# Notes on a Two-Helix Binder for TsaE

The target is the tRNA threonylcarbamoyladenosine biosynthesis protein TsaE from Jonquetella, and the binder is a 65-residue minibinder.

Target sequence: MTGGESFSLFLATPDETVRLGEMLARCAFPGLAIFLEGDLGAGKTTLVTGMCRALGWDRPSSPTFAIVNEYPARQPLAHVDLYRLEDVDERDFGLSDYLSDGWILAIEWPDRLRAAEFPEWWRIQLTCADSGRNVRLSSSGRLACEALEKLRAEVCRGD

Starting binder sequence: PKSPAERYLARIEFEELAGELILDIERWREKIKKAKNPRTRRRYLKIIIFIIKQLEKAIKKYLAQ

Here is the predicted structure of the unmutated complex.
């Protein structure tokens, strides 16, 4: 019932990927989980860079070996990268604590994570195309769906 | 049975993952020492316990080969 409509975008350049990340951050809200899907090099981390920039984080990024990177900006964001792990049980990890504490979660390689029960989420699927990136965005949860519709409206207004 | 090349690649993969997990454990140890808020400290403890469990899993998988 609360699953939102999906929509698609085309990103011609890496700068457009960063700008999408900035728009995502402006439409996001405390307690939102963002699932980032796509192969290596598809632009997942570039999206996170854009989100962090929009949230006012201008310090050096954390080491690439870290599974969880915290960005305690005015709107805190936790970046989780599960690339090196397999079969991660969310109940053992406790990522939901971030959401209940008002953080945004951005999770790369979410298929490695099981037993996650996040009430409000976006799914962002990036695939390589000949001249750029195709992006499919979908959502679940009332607030997440409303926020994604705001993003869709902003993208359609784009100059 | 694994080939010599497959065993070598498994060892390299294990050594890289274990090294990264050990560095991450040390990073979270430092964060726990600095955490003043009890809720934050508890969250950090859960994270470091999780990473320790991932290191244990990696070791067990490697030793079973």
């Amino acid at each position: 019932m609360t699953g939102g409509e999906s929509f698609s975008l085309f990103l011609a350049t890496p700068d457009e990927t960063v700008r999408l990340g900035e728009m995502l951050a402006r439409c996001a809200f405390p307690g939102l989980a963002i699932f980032l899907e796509g192969d290596l090099g598809a632009g997942k981390t570039t999206l996170v860079t854009g989100m962090c920039r929009a949230l006012g984080w201008d310090r050096p990024s954390s080491p690439t070996f870290a599974i969880v990177n915290e960005y305690p900006a005015r709107q805190p964001l936790a970046h989780v990268d599960l690339y090196r792990l397999e079969d991660v049980d969310e109940r053992d990890f406790g990522l939901s604590d971030y959401l209940s504490d008002g953080w945004i979660l951005a999770i790369e390689w979410p298929d490695r994570l099981r037993a996650a029960e996040f009430p409000e989420w976006w799914r962002i699927q990036l695939t390589c195309a000949d001249s750029g990136r195709n992006v499919r965005l979908s959502s679940s949860g009332r607030l997440a769906c409303e926020a994604l519709e705001k993003l869709r409206a902003e993208v359609c207004r784009g100059d | 049975p694994k080939s010599p090349a497959e065993r070598y690649l498994a060892r390299i993969e294990f050594e890289e993952l274990a090294g990264e997990l050990i560095l991450d454990i040390e990073r979270w140890r430092e964060k726990i020492k600095k955490a003043k808020n009890p809720r934050t400290r508890r969250r950090y403890l859960k994270i470091i316990i999780f990473i320790i469990k991932q290191l244990e899993k990696a070791i067990k998988k490697y030793l079973a080969q």

Every structure and every outcome below is a computed estimate, and only experiments could show whether any of these designs really binds.

## Helix 1 and helix 2 against the target's loops

Trial 1 makes three mutations to the starting design, which is the first reference: proline in place of Leu23 and asparagine in place of Asp24, both on helix 1, and tryptophan in place of Phe50 on helix 2. The result is a far poorer predicted binder, so the reference stays. Leu23 packs against the target's Phe65, and proline loses that contact. Asp24 hydrogen-bonds to the backbone of the target's Ile67; asparagine bonds to the backbone of Phe65 instead. Tryptophan keeps all of Phe50's contacts and adds Ile67. Proline fits poorly inside a helix, which may explain much of the loss, but the trial cannot separate the three.

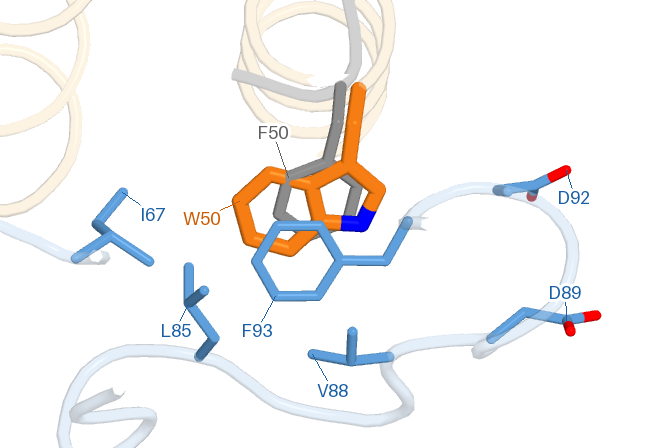
Tryptophan in place of Phe50, with target residues Ile67, Leu85, Val88, Asp89, Asp92 and Phe93; the old side chain is gray, the new one orange and the target's residues blue. Throughout, dashed lines are the polar contacts of just the one model drawn; the text goes by what most predictions agree on, which may be fewer bonds.

Trial 2 puts aspartate in place of Arg43, on helix 2. This single mutation gives a far poorer predicted binder, and the reference is unchanged. Arg43 forms salt bridges with the target's Glu70 and Asp101 and packs against Tyr98. With aspartate, the model no longer settles on a trustworthy placement of the binder. A likely reason is charge: a negative side chain now faces acids that the arginine had paired with.

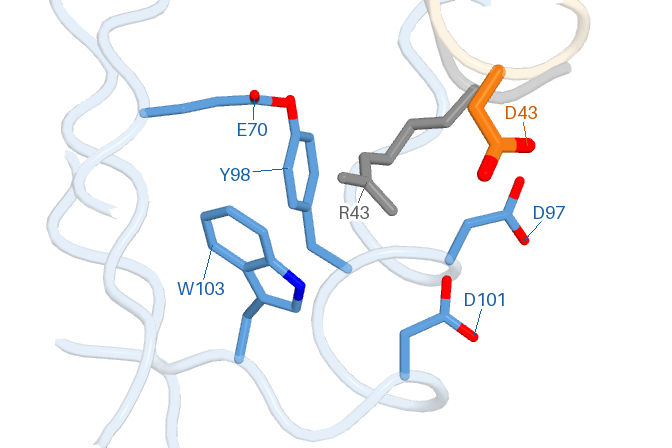
Aspartate in place of Arg43, with target residues Glu70, Asp97, Tyr98, Asp101 and Trp103.

Trial 3 places isoleucine in place of Glu20, on helix 1. It is a better predicted binder and becomes the new reference. Glu20 packs on the target's Phe65 and has a salt bridge with Arg84. Isoleucine gives up the salt bridge but packs on both residues, and the binder's Arg27 now touches Phe65 as well. Presumably a greasy side chain suits the neighborhood of Phe65 better than a charged one.

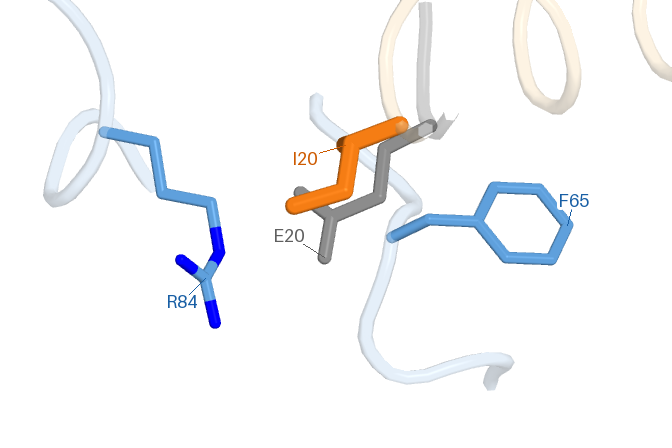
Isoleucine in place of Glu20, with target residues Phe65 and Arg84.

Trial 4 combines four mutations: glutamine in place of Asp24 on helix 1, and, on helix 2, arginine in place of Lys46, leucine in place of Ile47 and phenylalanine in place of Ile51. Together they make a better predicted binder, and all four are carried forward. Arg46 keeps the lysine's salt bridge with the target's Asp97, while adding a hydrogen bond to the backbone of Arg91 and packing on Gly94. Leu47 packs on Phe93, where Ile47 had packed on Tyr98. Phe51 reaches Ile67, which Ile51 did not. Against this, Gln24 makes only slight contact and loses Asp24's hydrogen bond, and Leu23 and Arg27 no longer pack on Phe65. The gains on helix 2 may outweigh the losses on helix 1, though no single mutation can claim the credit.

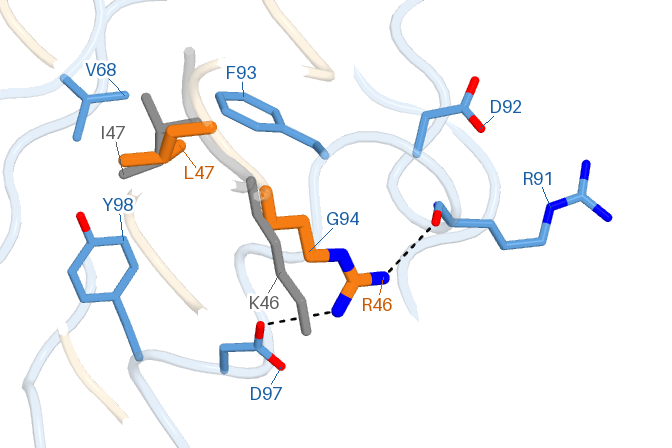
Arginine in place of Lys46 and leucine in place of Ile47, with target residues Val68, Arg91, Asp92, Phe93, Gly94, Asp97 and Tyr98.

## Phe50's pocket and the Val68 strand

Trial 5 returns to Phe50 on helix 2, now with leucine in its place. The variant is a poorer predicted binder, so the reference stands. Phe50 packs on the target's Leu85, Val88, Asp92 and Phe93; leucine keeps only Val88 and Phe93. The binder's Lys53 and Gln54 pick up contacts with Asp92, Leu85 and Glu86, but apparently these do not make up for the smaller side chain.

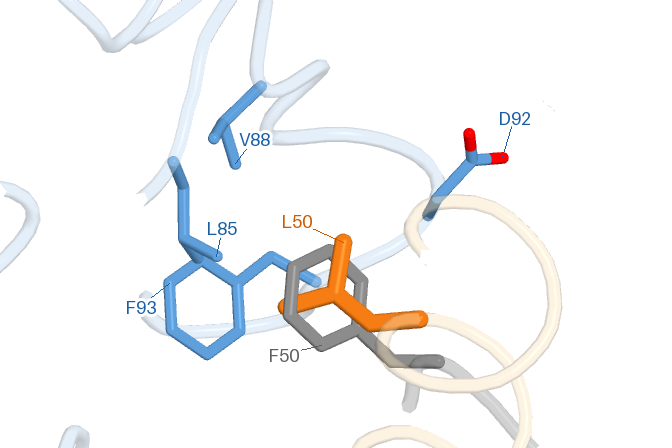
Leucine in place of Phe50, with target residues Leu85, Val88, Asp92 and Phe93.

Trial 6 has three mutations: valine in place of Tyr8 and phenylalanine in place of Trp28, both on helix 1, and glutamate in place of Gln54 on helix 2. The outcome is a better predicted binder, which becomes the reference. Position 8 does not touch the target before or after, and position 54 only grazes Leu85 either way. Trp28 packs on the target's Val68 and Glu70; Phe28 keeps Val68 alone. Meanwhile Ile20 gains Ala66, and Leu21 and Gln24 gain Ile67. The smaller aromatic may let helix 1 sit closer to this loop, but the three mutations were not tested apart.

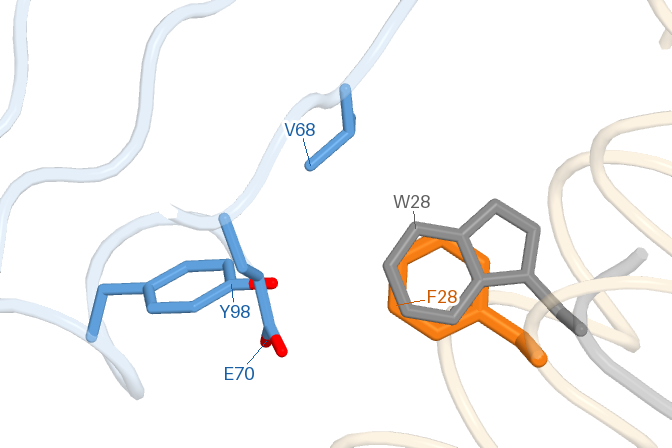
Phenylalanine in place of Trp28, with target residues Val68, Glu70 and Tyr98.

Trial 7 sets proline in place of Leu17, on helix 1. It is a poorer predicted binder and is not kept. Leu17 packs on the target's Arg84, and proline scarcely meets it. A new salt bridge between the binder's Lys53 and Asp92 does not rescue the design. Lost packing and proline's poor fit within a helix are both plausible causes.

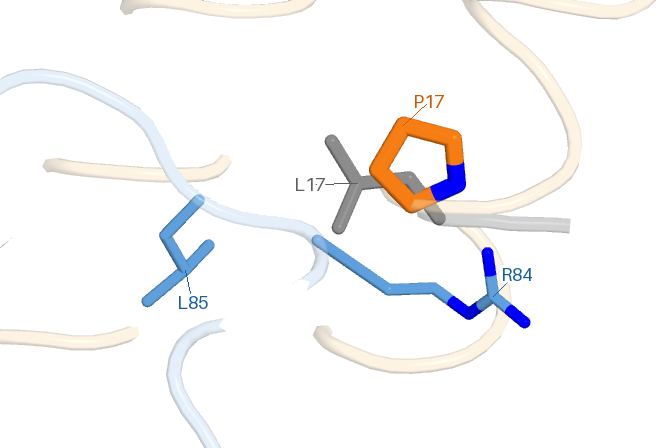
Proline in place of Leu17, with target residues Arg84 and Leu85.

Trial 8 tests lysine in place of Phe28, on helix 1. Again the prediction is a poorer binder, and Phe28 remains in the reference. Phenylalanine packs on the target's Val68, whereas lysine makes only marginal contact and forms no salt bridge with nearby Glu70. Nearby packing thins too: Ile20 loses Ala66, Gln24 loses Ile67 and Phe51 loses Val68. The likely lesson is polarity, since a charged side chain gains little from a greasy valine.

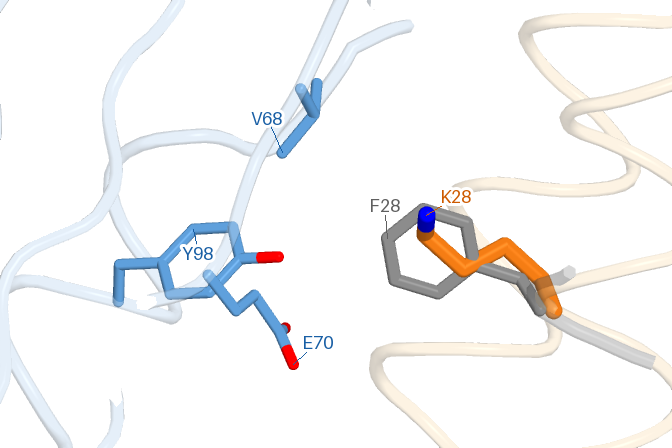
Lysine in place of Phe28, with target residues Val68, Glu70 and Tyr98.

## The acidic patch facing helix 2

Trial 9 makes four mutations: leucine in place of Gln24 on helix 1, and tyrosine in place of Arg43, aspartate in place of Arg46 and phenylalanine in place of Leu47 on helix 2. The combination is a far poorer predicted binder, and the reference holds. In the reference, Gln24 hydrogen-bonds to the backbone of the target's Ile67 and Val68, Arg43 and Arg46 pair with Glu70, Asp97 and Asp101, and Leu47 packs on Phe93 and Tyr98. The variant has no reliable predicted placement, so its new contacts cannot be read. Removing two positive charges from an acidic patch is a probable contributor, but the share of each mutation is unknown.

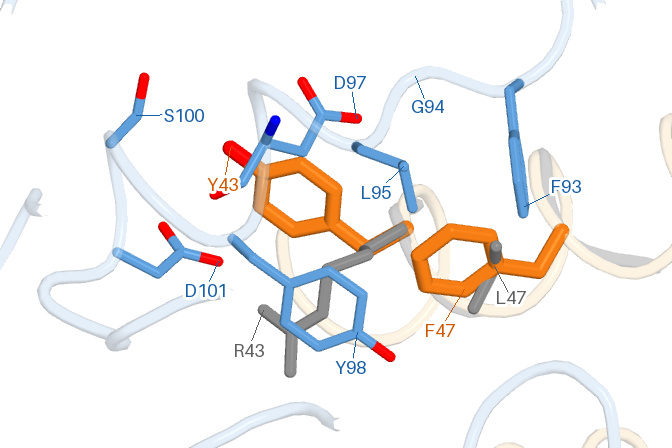
Tyrosine in place of Arg43 and phenylalanine in place of Leu47, with the variant laid onto the earlier design's pose and target residues Phe93, Gly94, Leu95, Asp97, Tyr98, Ser100 and Asp101.

Trial 10 has lysine in place of Glu26 on helix 1, with lysine in place of Arg46 and glutamine in place of Glu54 on helix 2. As a predicted binder it is about equal to the reference, which is retained. Position 26 touches nothing on the target, and position 54 still only brushes Leu85. Lys46 keeps the salt bridge with Asp97 but drops arginine's contacts with Arg91 and Gly94. Perhaps the retained positive charge is what counts most here.

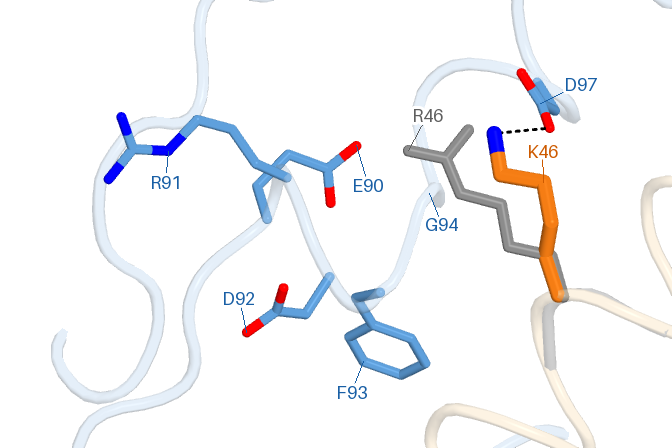
Lysine in place of Arg46, with target residues Glu90, Arg91, Asp92, Phe93, Gly94 and Asp97.

Trial 11 brings asparagine in place of Phe28 on helix 1, and asparagine in place of Arg39, methionine in place of Arg43 and tyrosine in place of Arg46 on helix 2. This is a far poorer predicted binder, and none of it is kept. The binder also shifts to a different pose. There, Asn28 has no steady contact, Asn39 hydrogen-bonds to Asp97, Met43 packs on Val68, Phe93 and Tyr98, and Tyr46 packs on Phe93. Three arginines and their salt bridges are gone, a likely cost beside so many acids, though the mutations cannot be ranked.

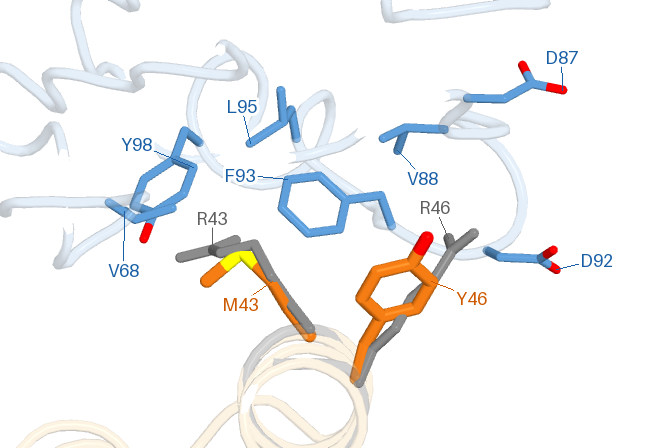
Methionine in place of Arg43 and tyrosine in place of Arg46, with the old binder laid onto the new pose and target residues Val68, Asp87, Val88, Asp92, Phe93, Leu95 and Tyr98.

Trial 12 isolates one of those positions, with methionine in place of Arg39 on helix 2. The prediction barely moves: it binds about as well as the reference, which stays. Arg39 has a salt bridge with the target's Asp101, and methionine hardly touches that residue. Arg43 also pairs with Asp101, which may make Arg39 dispensable.

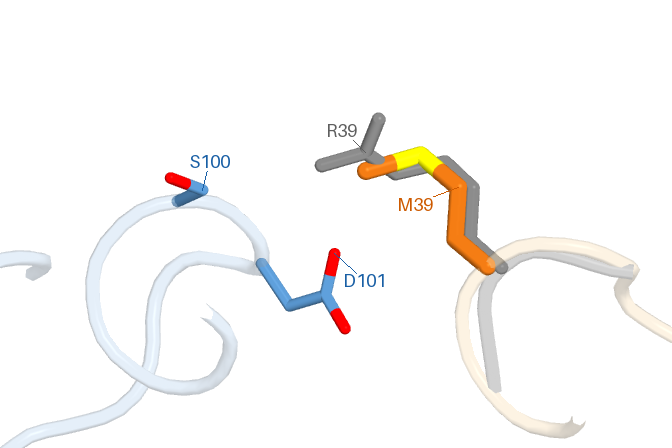
Methionine in place of Arg39, with target residues Ser100 and Asp101.

Trial 13 swaps one positive side chain for another: arginine in place of Lys61, near the end of helix 2. It comes out about level with the reference as a predicted binder, and is not adopted. Lys61 has a salt bridge with the target's Glu86; arginine shows no steady contact, while Lys53 gains a salt bridge with Asp92. One pairing may offset the other.

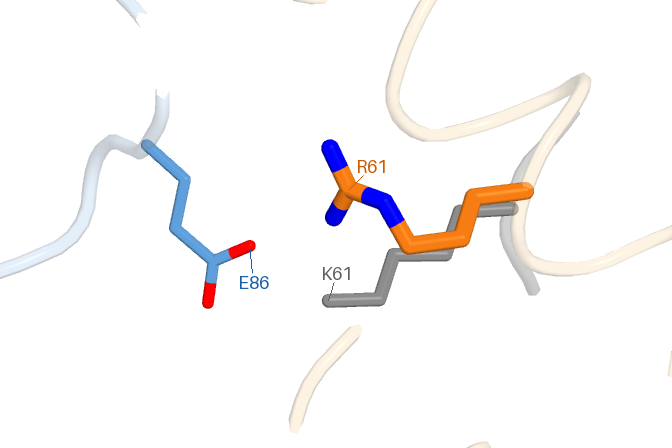
Arginine in place of Lys61, with target residue Glu86.

## Around Phe93, Tyr98 and Glu70

Trial 14 places glutamate in place of Leu47, on helix 2. The variant is a poorer predicted binder, and Leu47 stays. Leucine packs on the target's Phe93 and Tyr98. Glutamate keeps Tyr98, even hydrogen-bonding to it, but loses Phe93 and sits near the like-charged Glu70. That repulsion, with the lost greasy contact, probably explains the decline.

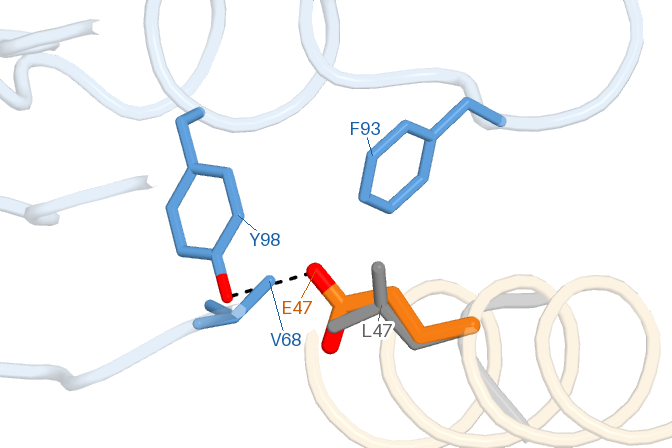
Glutamate in place of Leu47, with target residues Val68, Phe93 and Tyr98.

Trial 15 tries tyrosine in place of Lys31, on helix 1. It is neither better nor worse to any clear degree as a predicted binder, and the reference continues. Lysine forms a salt bridge with the target's Glu70; tyrosine packs against the same residue. Here packing seems able to stand in for charge.

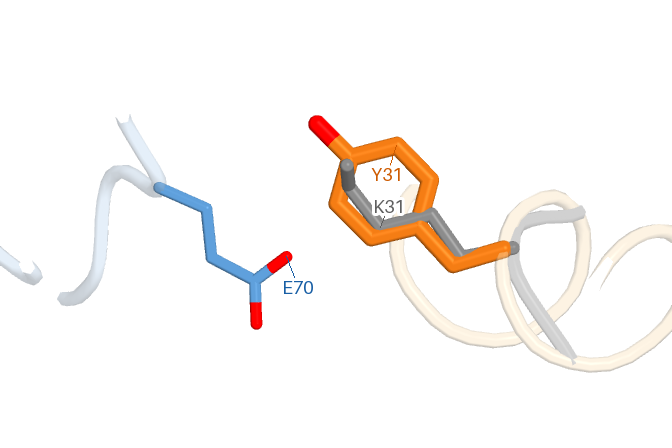
Tyrosine in place of Lys31, with target residue Glu70.

Trial 16 makes three mutations: glutamine in place of Glu16 on helix 1, and valine in place of Leu47 and tyrosine in place of Phe51 on helix 2. Together they yield a poorer predicted binder, so the reference stands. Gln16 trades a salt bridge with the target's Arg84 for a hydrogen bond. Val47 loses Phe93 and only skims Tyr98. Tyr51 still packs on Ile67 and hydrogen-bonds to the backbone of Val68, but no longer packs on Val68. Ile20 and Gln24 lose contacts as well. Reduced packing is a reasonable explanation, shared among the three.

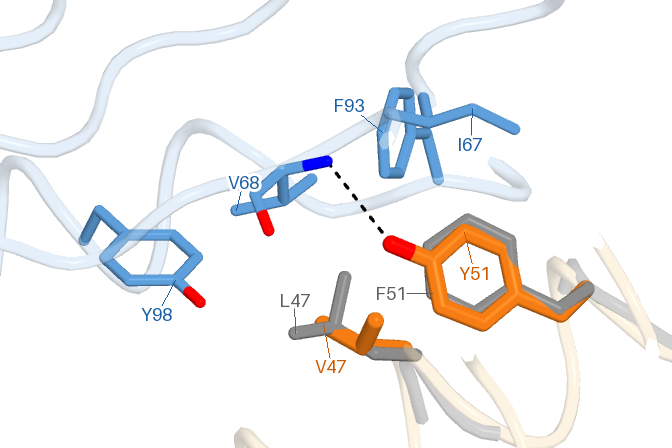
Tyrosine in place of Phe51 and valine in place of Leu47, with target residues Ile67, Val68, Phe93 and Tyr98.

Trial 17 combines isoleucine in place of Leu9 and glutamate in place of Arg27 on helix 1 with aspartate in place of Tyr44 and lysine in place of Arg46 on helix 2. The set is about as good a predicted binder as the reference, which is kept. Position 9 never touches the target. Glu27 loses a hydrogen bond to Asn69, Asp44 sits near like-charged Glu70, and Lys46 keeps only the salt bridge with Asp97. Arg43 loses its pairing with Glu70 but packs on Trp103. The contacts do not explain why so many losses cost so little.

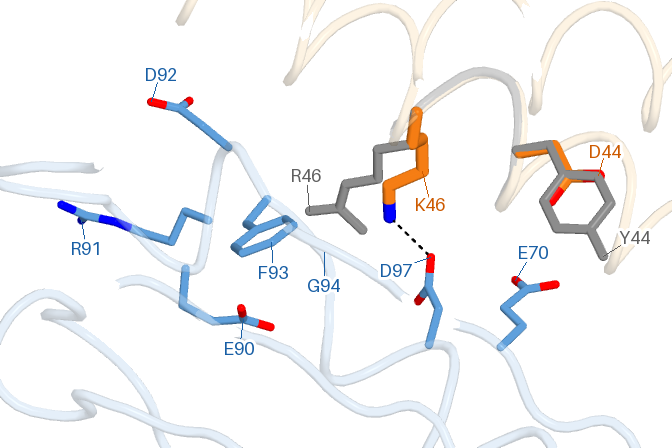
Lysine in place of Arg46 and aspartate in place of Tyr44, with target residues Glu70, Glu90, Arg91, Asp92, Phe93, Gly94 and Asp97.

## The final design

The best design is the one reached in trial 6, carrying the mutations of trials 3, 4 and 6. It is a far better predicted binder than the starting design, and its modelled interface is confident.

Final binder sequence: PKSPAERVLARIEFEELAGILILQIERFREKIKKAKNPRTRRRYLRLIIFFIKELEKAIKKYLAQ

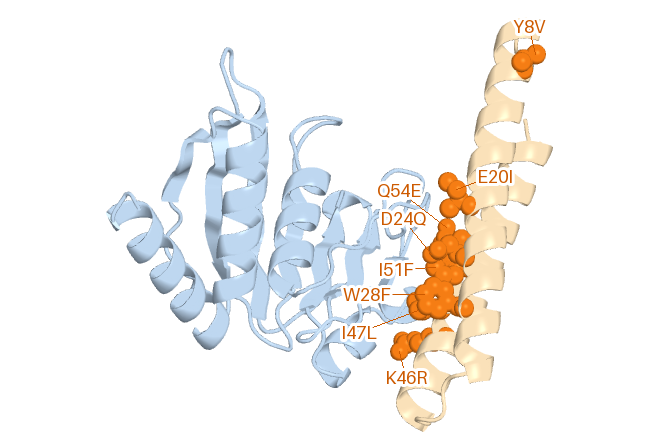
The whole final complex, with the target pale blue, the binder pale orange and the side chains that differ from the start shown as orange spheres.

## What this target wants from a binder

The predictions favor greasy side chains on helix 1 facing the target's Phe65 to Val68 stretch. Isoleucine at position 20 is the clearest case, since it was tested alone. Leucine at 17 and phenylalanine at 28 are each preferred to the single replacements tried, proline and lysine.

On helix 2, position 50 wants a phenylalanine to fill the space among Leu85, Val88, Asp92 and Phe93. Leucine there is predicted to be weaker, and tryptophan remains unjudged because it came with other mutations. Position 47 favors leucine over glutamate; valine and phenylalanine appeared only in losing combinations. Phenylalanine at 51 arrived in a winning group, so its own value is likely but unproven.

Position 43 calls for arginine, facing Glu70 and Asp101. Aspartate there is strongly disfavored, and tyrosine and methionine featured only in far poorer combinations. At 46 a positive side chain looks sensible, with lysine and arginine hard to tell apart.

Other positions are more forgiving: 39, 31 and 61 each accept the one replacement tried alone with little predicted change. The things to avoid are negative charge at 43 or 47, a charged side chain at 28 and proline within helix 1.